Mutating a minibinder against nuclear transport factor 2

The target is nuclear transport factor 2 from Rhizoctonia solani.

Target sequence: MASPTPAQITDQLATFYYASLSGDRSQLANIYKDGSTLSWEGAQFQGPPAILEKIKAFPEGVQFKVTTKDFQICGDKMLVLVTGQLITDPNAQPLHFSQSFVLAGDGVGGFYVANDIFRLNYG

Starting binder sequence: QLDFVRAEIDYLGGRLRIAAANGYLYLVTEFPDGSEIVSAEPATPENLDEVVRRSRREFARWIERFKAQ

Here is the predicted structure of the unmutated complex.
């Protein structure tokens, strides 16, 4: 089995992350480590329990329509930028969001999310 | 790691794909402009047909909504 390319890692991350938000959000604990941080609309959370508590508090039924997925290799880390729409109600106007991830090596050939920033973009 | 089990359903330029991985069924709605909505549900032999039927209805609604806008 060949190792995934940076583009494949980016796509796999985005698919896993947003699908987990729509389903079993507890799965997202698996992409963070004790030193990981989440900034969600400016509020800061550290470590999987605190990050997951915030993620689980997000309203049910919200969908993410991913428009772009970009990456850059930064030394031994990978920056990922996702943009798209946040859909809170099928009849309401979608909101726009940006989310960035810094992926770091886990020491055994995989990656984890070291830093995570979510921001709604109010025009 | 995700593997796609091909169930391609085309509608108004959109595509629904269903994939199984890690005990979940991943449901990918691809819009004509290349954007995607993804979701996942636990995978069991018992729920597969229901998930597919529900997913087709949701997919059609998503495509119609964003096509009309």
């Amino acid at each position: 089995m060949a190792s995934p390319t940076p583009a494949q890692i980016t796509d796999q991350l985005a698919t896993f992350y947003y699908a987990s938000l729509s389903g079993d959000r507890s799965q997202l604990a698996n992409i963070y480590k004790d030193g990981s941080t989440l900034s969600w609309e400016g509020a800061q959370f550290q470590g999987p329990p605190a990050i997951l508590e915030k993620i689980k508090a997000f309203p049910e039924g919200v969908q993410f329509k991913v428009t772009t997925k970009d990456f850059q290799i930064c030394g031994d880390k990978m920056l990922v930028l996702v943009t798209g729409q946040l859909i809170t109600d099928p009849n309401a106007q979608p909101l726009h969001f940006s989310q960035s991830f810094v992926l770091a090596g886990d020491g055994v050939g995989g990656f984890y999310v070291a830093n995570d920033i979510f921001r709604l973009n109010y025009g | 790691q995700l593997d796609f089990v091909r169930a391609e359903i085309d509608y108004l330029g959109g595509r629904l794909r269903i994939a199984a991985a890690n005990g979940y069924l991943y449901l990918v709605t691809e819009f004509p402009d290349g954007s995607e909505i993804v979701s996942a549900e636990p995978a069991t032999p018992e729920n597969l047909d229901e998930v597919v039927r529900r997913s087709r209805r949701e997919f059609a609604r998503w495509i119609e909504r964003f096509k009309a806008q």

All structures and binding outcomes described here are computed predictions, and none comes from an experiment.

Candidate 1. After mutating the binder's leucine 2 to serine and alanine 40 to tryptophan, predicted binding is much weaker. In the starting design, Leu2 lies in a loop with no steady target contact, and Ala40, on strand 4, just grazes target Ala19. The variant cannot be placed reliably on the target. Tryptophan may be too bulky for this spot, but its effect cannot be separated from the serine's. The starting design remains the baseline.

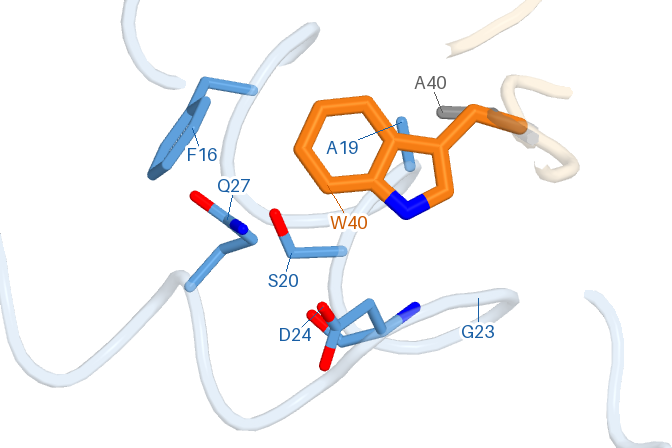
Alanine 40 to tryptophan near target Phe16, Ala19, Ser20 and Asp24, with the old side chain gray, the new one orange and target residues blue. These views use one predicted model apiece and draw its polar contacts as dashes; the description keeps to bonds found in a majority of the models.

Candidate 2. Here alanine 40 to glutamine raises predicted binding. Where alanine only brushes target Ala19, Gln40 packs against it and hydrogen-bonds to target Ser20 and the backbone of target Asp24. Glutamine's flexible, amide-tipped side chain probably suits this patch because it reaches polar partners that a methyl group cannot use. Elsewhere, binder Arg17 gains a salt bridge with target Asp11 while nearing the like-charged Lys69, and binder Tyr26 meets target Phe16. Binder Trp62 and Arg65 lose their packing on target Ile87 and Pro90, respectively. This candidate becomes the baseline.

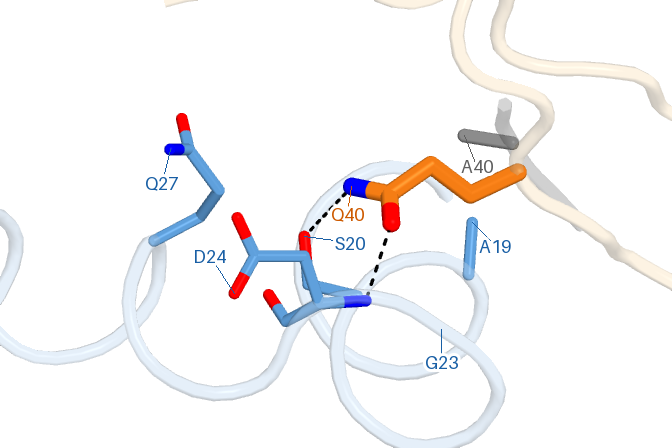
Alanine 40 to glutamine, with target Ala19, Ser20, Gly23, Asp24 and Gln27.

Candidate 3. In the variant with alanine 7 to proline and serine 55 to alanine, the binder's modelled hold on the target is stronger. Neither position has a steady target contact before or after, so contacts do not explain the gain. Proline may stiffen the loop at position 7, and alanine may stabilize the helix at position 55. Both mutations are carried forward.

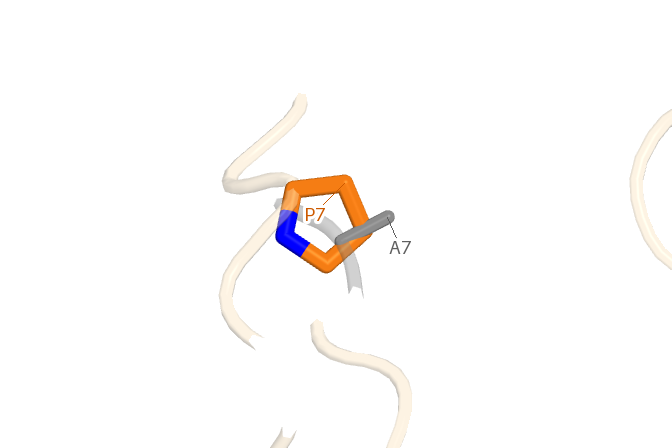
Alanine 7 to proline, with no target residue close enough to be drawn.

Candidate 4. With valine 38 changed to alanine, the binder is expected to bind much worse. Val38, on strand 4, rests against Tyr18 and Ala19 of a target helix, and the alanine variant has no dependable bound arrangement. Removing two methyl groups plausibly costs hydrophobic packing that this particular baseline needs. Valine stays.

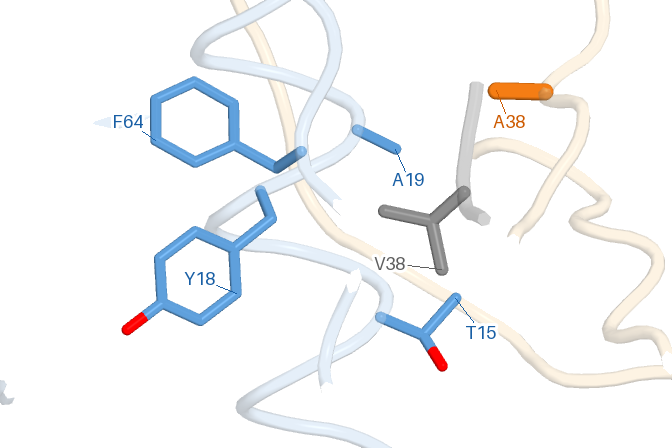
Valine 38 to alanine, overlaid on the earlier design's pose, with target Thr15, Tyr18, Ala19 and Phe64.

Candidate 5. The calculations indicate that lysine 67 to leucine is roughly neutral toward complex formation. This position on the binder's helix makes no lasting target contact with either side chain, which may be why losing its charge matters little. A backbone hydrogen bond appears between binder Val38 and target Phe64 without evident benefit. The baseline is unchanged.

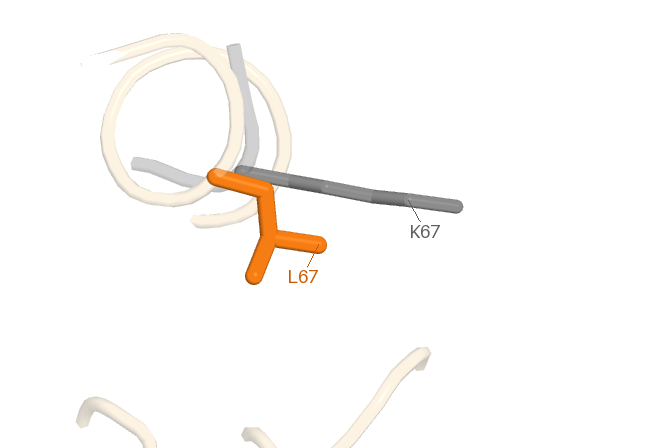
Lysine 67 to leucine, with no target residue near enough to show.

Candidate 6. Together, leucine 2 to glutamine, phenylalanine 4 to leucine, glutamate 36 to isoleucine and serine 39 to leucine seem to hurt predicted binding badly. In the current baseline, the binder's opening loop lies on the target, with Leu2 against target Thr15 and Phe16, and Phe4 against Thr15. Neither replacement keeps those contacts. On strand 4, Ile36 retains the backbone hydrogen bond to target Val66 and packs against Val66 and Lys69. It removes a like-charge pairing with target Asp11, but also gives up the salt bridge to Lys69. Position 39 only skims target Ala19 either way, while binder Phe31 and Ser35 come away from target Lys65. The lost packing and salt bridge could both contribute, and all four mutations are dropped.

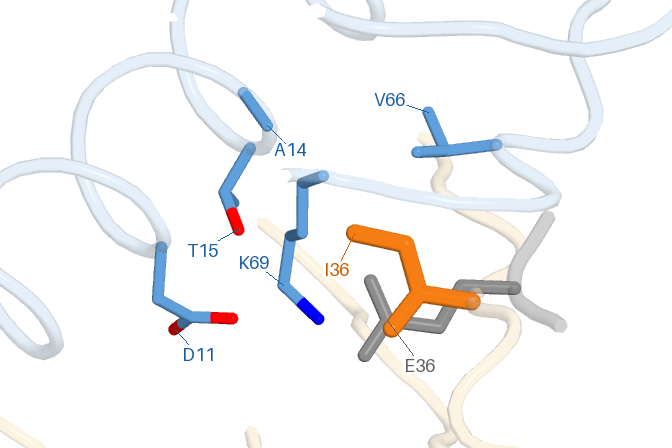
Glutamate 36 to isoleucine, with target Asp11, Thr15, Val66 and Lys69.

Candidate 7. Computed binding after serine 35 to threonine is about the same. Ser35, on strand 4, sits against target Lys65. Threonine keeps that contact and, being larger by a methyl group, also reaches target Thr67. An added contact need not make a better design, and the baseline keeps serine.

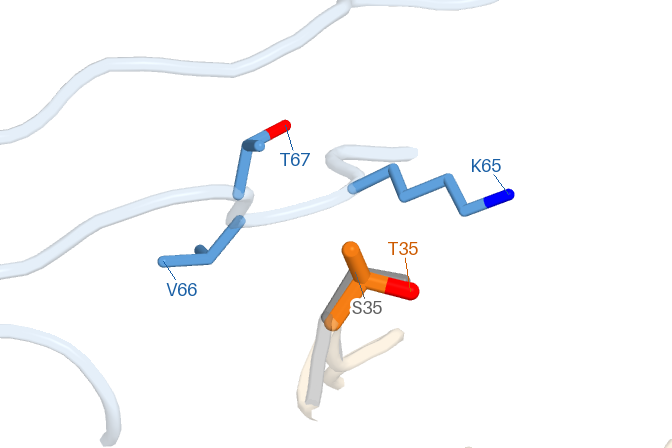
Serine 35 to threonine, with target Lys65, Val66 and Thr67.

Candidate 8. Here the combination of isoleucine 9 to phenylalanine, glutamine 40 to leucine, asparagine 47 to aspartate and arginine 53 to glutamate sharply lowers predicted binding. In the baseline, Ile9 on strand 1, Asn47 in a loop and Arg53 on the helix have no steady target contacts. Gln40 packs against target Ala19 and Asp24 and hydrogen-bonds to Ser20 and the Asp24 backbone. No trustworthy complex emerges for the variant. Leucine's side chain cannot form those hydrogen bonds, which makes it a natural suspect, although the other mutations could disturb the binder's fold or charge balance. None is kept.

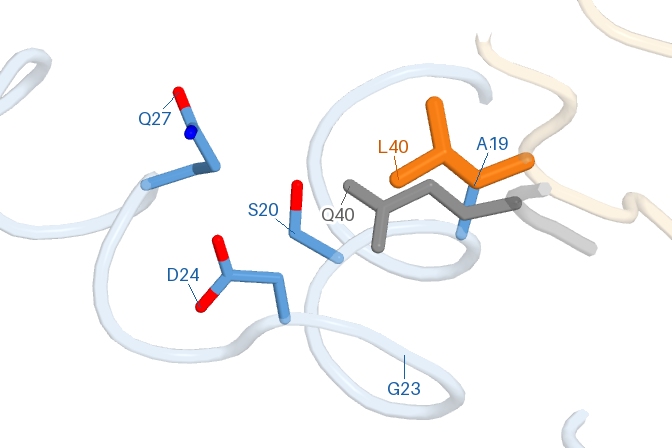
Glutamine 40 to leucine, with target Ala19, Ser20, Gly23, Asp24 and Gln27.

Candidate 9. In the leucine 2 to valine variant, the binder's predicted hold on the target is weaker. Leu2 leans on target Thr15 and Phe16, whereas Val2 makes no lasting contact. Valine is also hydrophobic but shorter, so reach appears to matter in this loop. Binder Val28 loses its packing on target Thr15 too, and new hydrogen bonds from binder Tyr26 and Gln40 to target Gln27 do not seem to compensate. Leucine stays.

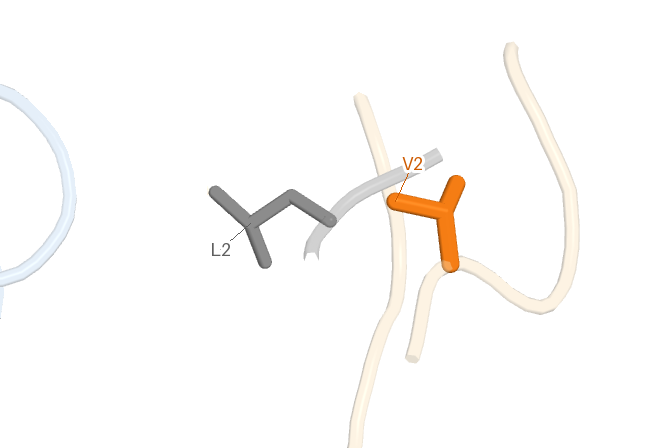
Leucine 2 to valine, with the old binder overlaid on the new pose and no target residue close enough to draw.

Candidate 10. With tyrosine 24 to aspartate and glutamate 36 to histidine in place, the binder is expected to bind far worse. Binder Tyr24, on strand 3, hydrogen-bonds to target Asp24 and lies against both it and Gln27. Binder Glu36 pairs with the backbone of target Val66 and forms the salt bridge to Lys69. The variant's position on the target is too uncertain to show new contacts. The new aspartate would probably face the target's own negative Asp24, and a mostly neutral histidine is a poor salt-bridge partner for lysine. Either could be responsible, and the baseline stands.

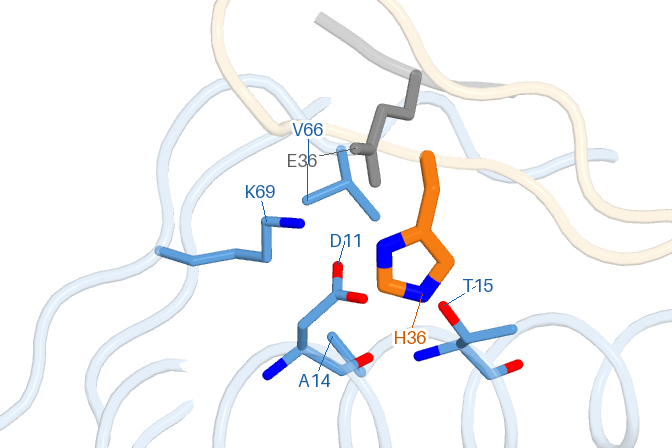
Glutamate 36 to histidine, overlaid on the earlier design's pose, with target Asp11, Thr15, Val66 and Lys69.

Candidate 11. The calculations indicate that leucine 2 to lysine with valine 28 to threonine disfavors complex formation. The packing of binder Leu2 on target Thr15 and Phe16 disappears, as does that of Val28, from strand 3, on Thr15. Binder Arg17 also loses its salt bridge to target Asp11, while binder Gln40 gains contacts with target Gly23 and Gln27, and binder Trp62 with target Ile87. Both replacements are more polar, suggesting that the Thr15 and Phe16 patch prefers hydrophobic cover, though their separate effects are unknown. Neither is carried forward.

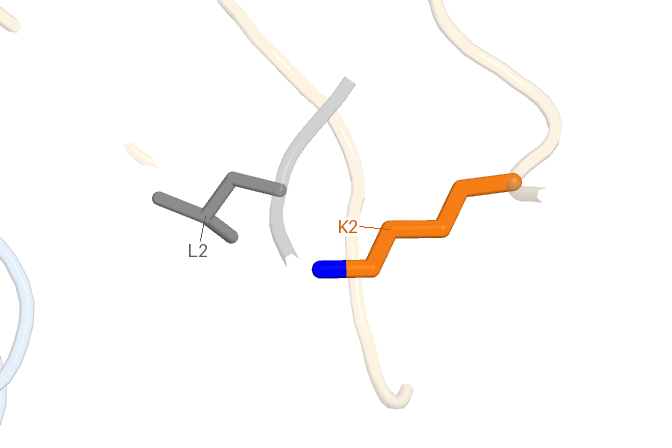
Leucine 2 to lysine, with the old binder overlaid on the new pose and no target residue near enough to show.

Candidate 12. Tyrosine 26 to phenylalanine seems to hurt predicted binding greatly. Both rings reach from strand 3 to target Phe16 and Ala19, and binder Gln40 even adds contacts with target Gly23 and Gln27. The contacts therefore do not explain the loss. The only chemical difference is tyrosine's hydroxyl, which apparently matters in some way they do not reveal. The baseline keeps Tyr26.

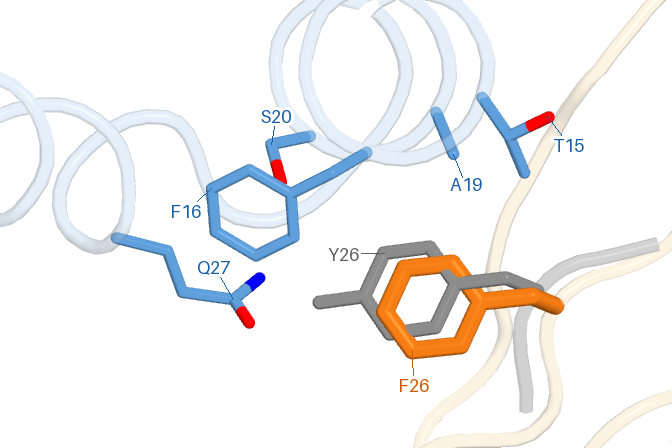
Tyrosine 26 to phenylalanine, with target Thr15, Phe16, Ala19, Ser20 and Gln27.

Candidate 13. After glutamine 1 to leucine, leucine 27 to phenylalanine, valine 38 to alanine and alanine 60 to glutamate, predicted binding is stronger. Binder Gln1 only brushes target Gln12, Phe16 and Ile31, whereas Leu1 settles against Gln12 and Phe16, plausibly extending the hydrophobic cover given by Leu2. Binder Ala38 packs against target Thr15 and Ala19, where valine meets Tyr18 and Ala19. Position 27 on strand 3 and position 60 on the helix make no steady target contact before or after. Alanine 38 is very damaging alone in candidate 4, so its companions apparently offset or accommodate it, though none can be singled out. All four mutations enter the baseline.

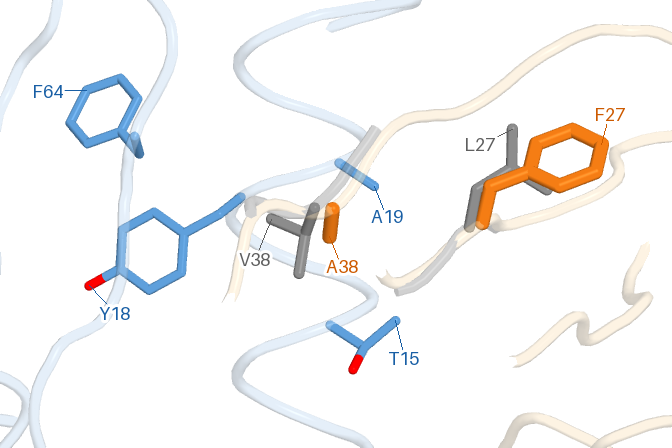
Valine 38 to alanine and leucine 27 to phenylalanine, with target Thr15, Tyr18, Ala19 and Phe64.

Candidate 14. Here isoleucine 9 to leucine with tryptophan 62 to arginine greatly lowers modelled binding. Binder Ile9 has no steady target contact, and Trp62, on the helix, only grazes target Gln63 in this baseline. The variant has no convincing placement on the target. So little direct contact does not account for so large a loss, and this pair alone cannot show which mutation causes it. Both are discarded.

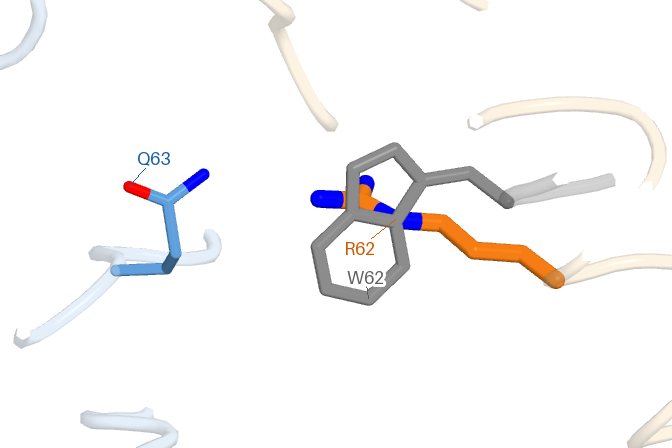
Tryptophan 62 to arginine, overlaid on the earlier design's pose, with target Gln63.

Candidate 15. In the tyrosine 24 to alanine variant, the binder's computed hold on the target is far weaker. Alanine has neither the ring that lies against target Asp24 and Gln27 nor a hydroxyl to offer Asp24, and no reliable complex is found. Unlike candidate 10, this mutation isolates the position and introduces no charge, so the tyrosine's own packing and hydrogen bond are probably important. Tyr24 is retained.

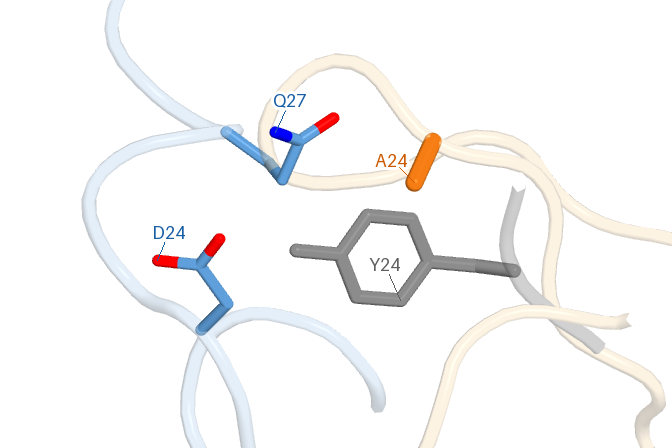
Tyrosine 24 to alanine, overlaid on the earlier design's pose, with target Asp24 and Gln27.

Candidate 16. With tryptophan 62 to arginine as its only mutation, the binder is expected to bind far worse. Trp62 makes just a glancing contact with target Gln63, yet the arginine variant has no well-defined bound position. This mutation is thus enough to produce a loss like that of candidate 14. The interface offers no clear reason, but the large aromatic ring may brace the binder's helix against its strands in a way that a charged, flexible arginine cannot. The baseline keeps tryptophan.

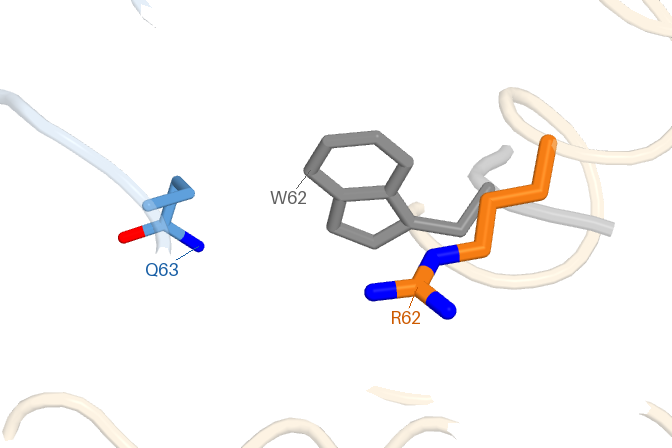
Tryptophan 62 to arginine beside target Gln63, with the variant overlaid on the earlier design's pose.

The best design overall is candidate 13, which is predicted to bind far better than the starting design and has a confidently modelled interface. It carries glutamine 1 to leucine, alanine 7 to proline, leucine 27 to phenylalanine, valine 38 to alanine, alanine 40 to glutamine, serine 55 to alanine and alanine 60 to glutamate.

Final binder sequence: LLDFVRPEIDYLGGRLRIAAANGYLYFVTEFPDGSEIASQEPATPENLDEVVRRARREFERWIERFKAQ

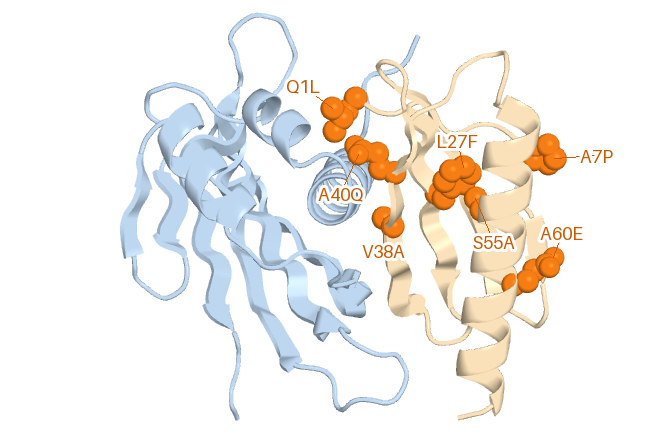
The whole final complex, with the target pale blue, the binder pale orange and the side chains that differ from the start as orange spheres.

For this target, the predictions favor hydrophobic cover on the helical face bearing Gln12, Thr15, Phe16 and Ala19. The binder supplies it through Leu1, Leu2, Tyr26, Val28 and Ala38. Position 2 does better with leucine than with the shorter valine, and position 26 does far better with tyrosine than with phenylalanine. Position 38 depends on context, with alanine succeeding only alongside Leu1, Phe27 and Glu60.

Around target Ser20, Asp24 and Gln27, the predictions favor side chains that both pack and hydrogen-bond, namely glutamine at binder position 40 and tyrosine at position 24. Along the target's strand, the best design keeps Glu36 paired with the backbone of target Val66 and salt-bridged to target Lys69. Binder Phe31, Ser35 and Ile37 pack against target Lys65, with threonine tolerated at position 35, and binder Arg17 offers a positive charge to target Asp11.

The predictions argue against trimming binder Leu2 or Tyr24, removing the hydroxyl of Tyr26, or replacing Trp62 with arginine, even though that tryptophan scarcely meets the target. Polar residues at binder positions 2 and 28, tryptophan or leucine at 40, and loss of the acid at 36 also look unfavorable, with less certainty because each appears only alongside other mutations.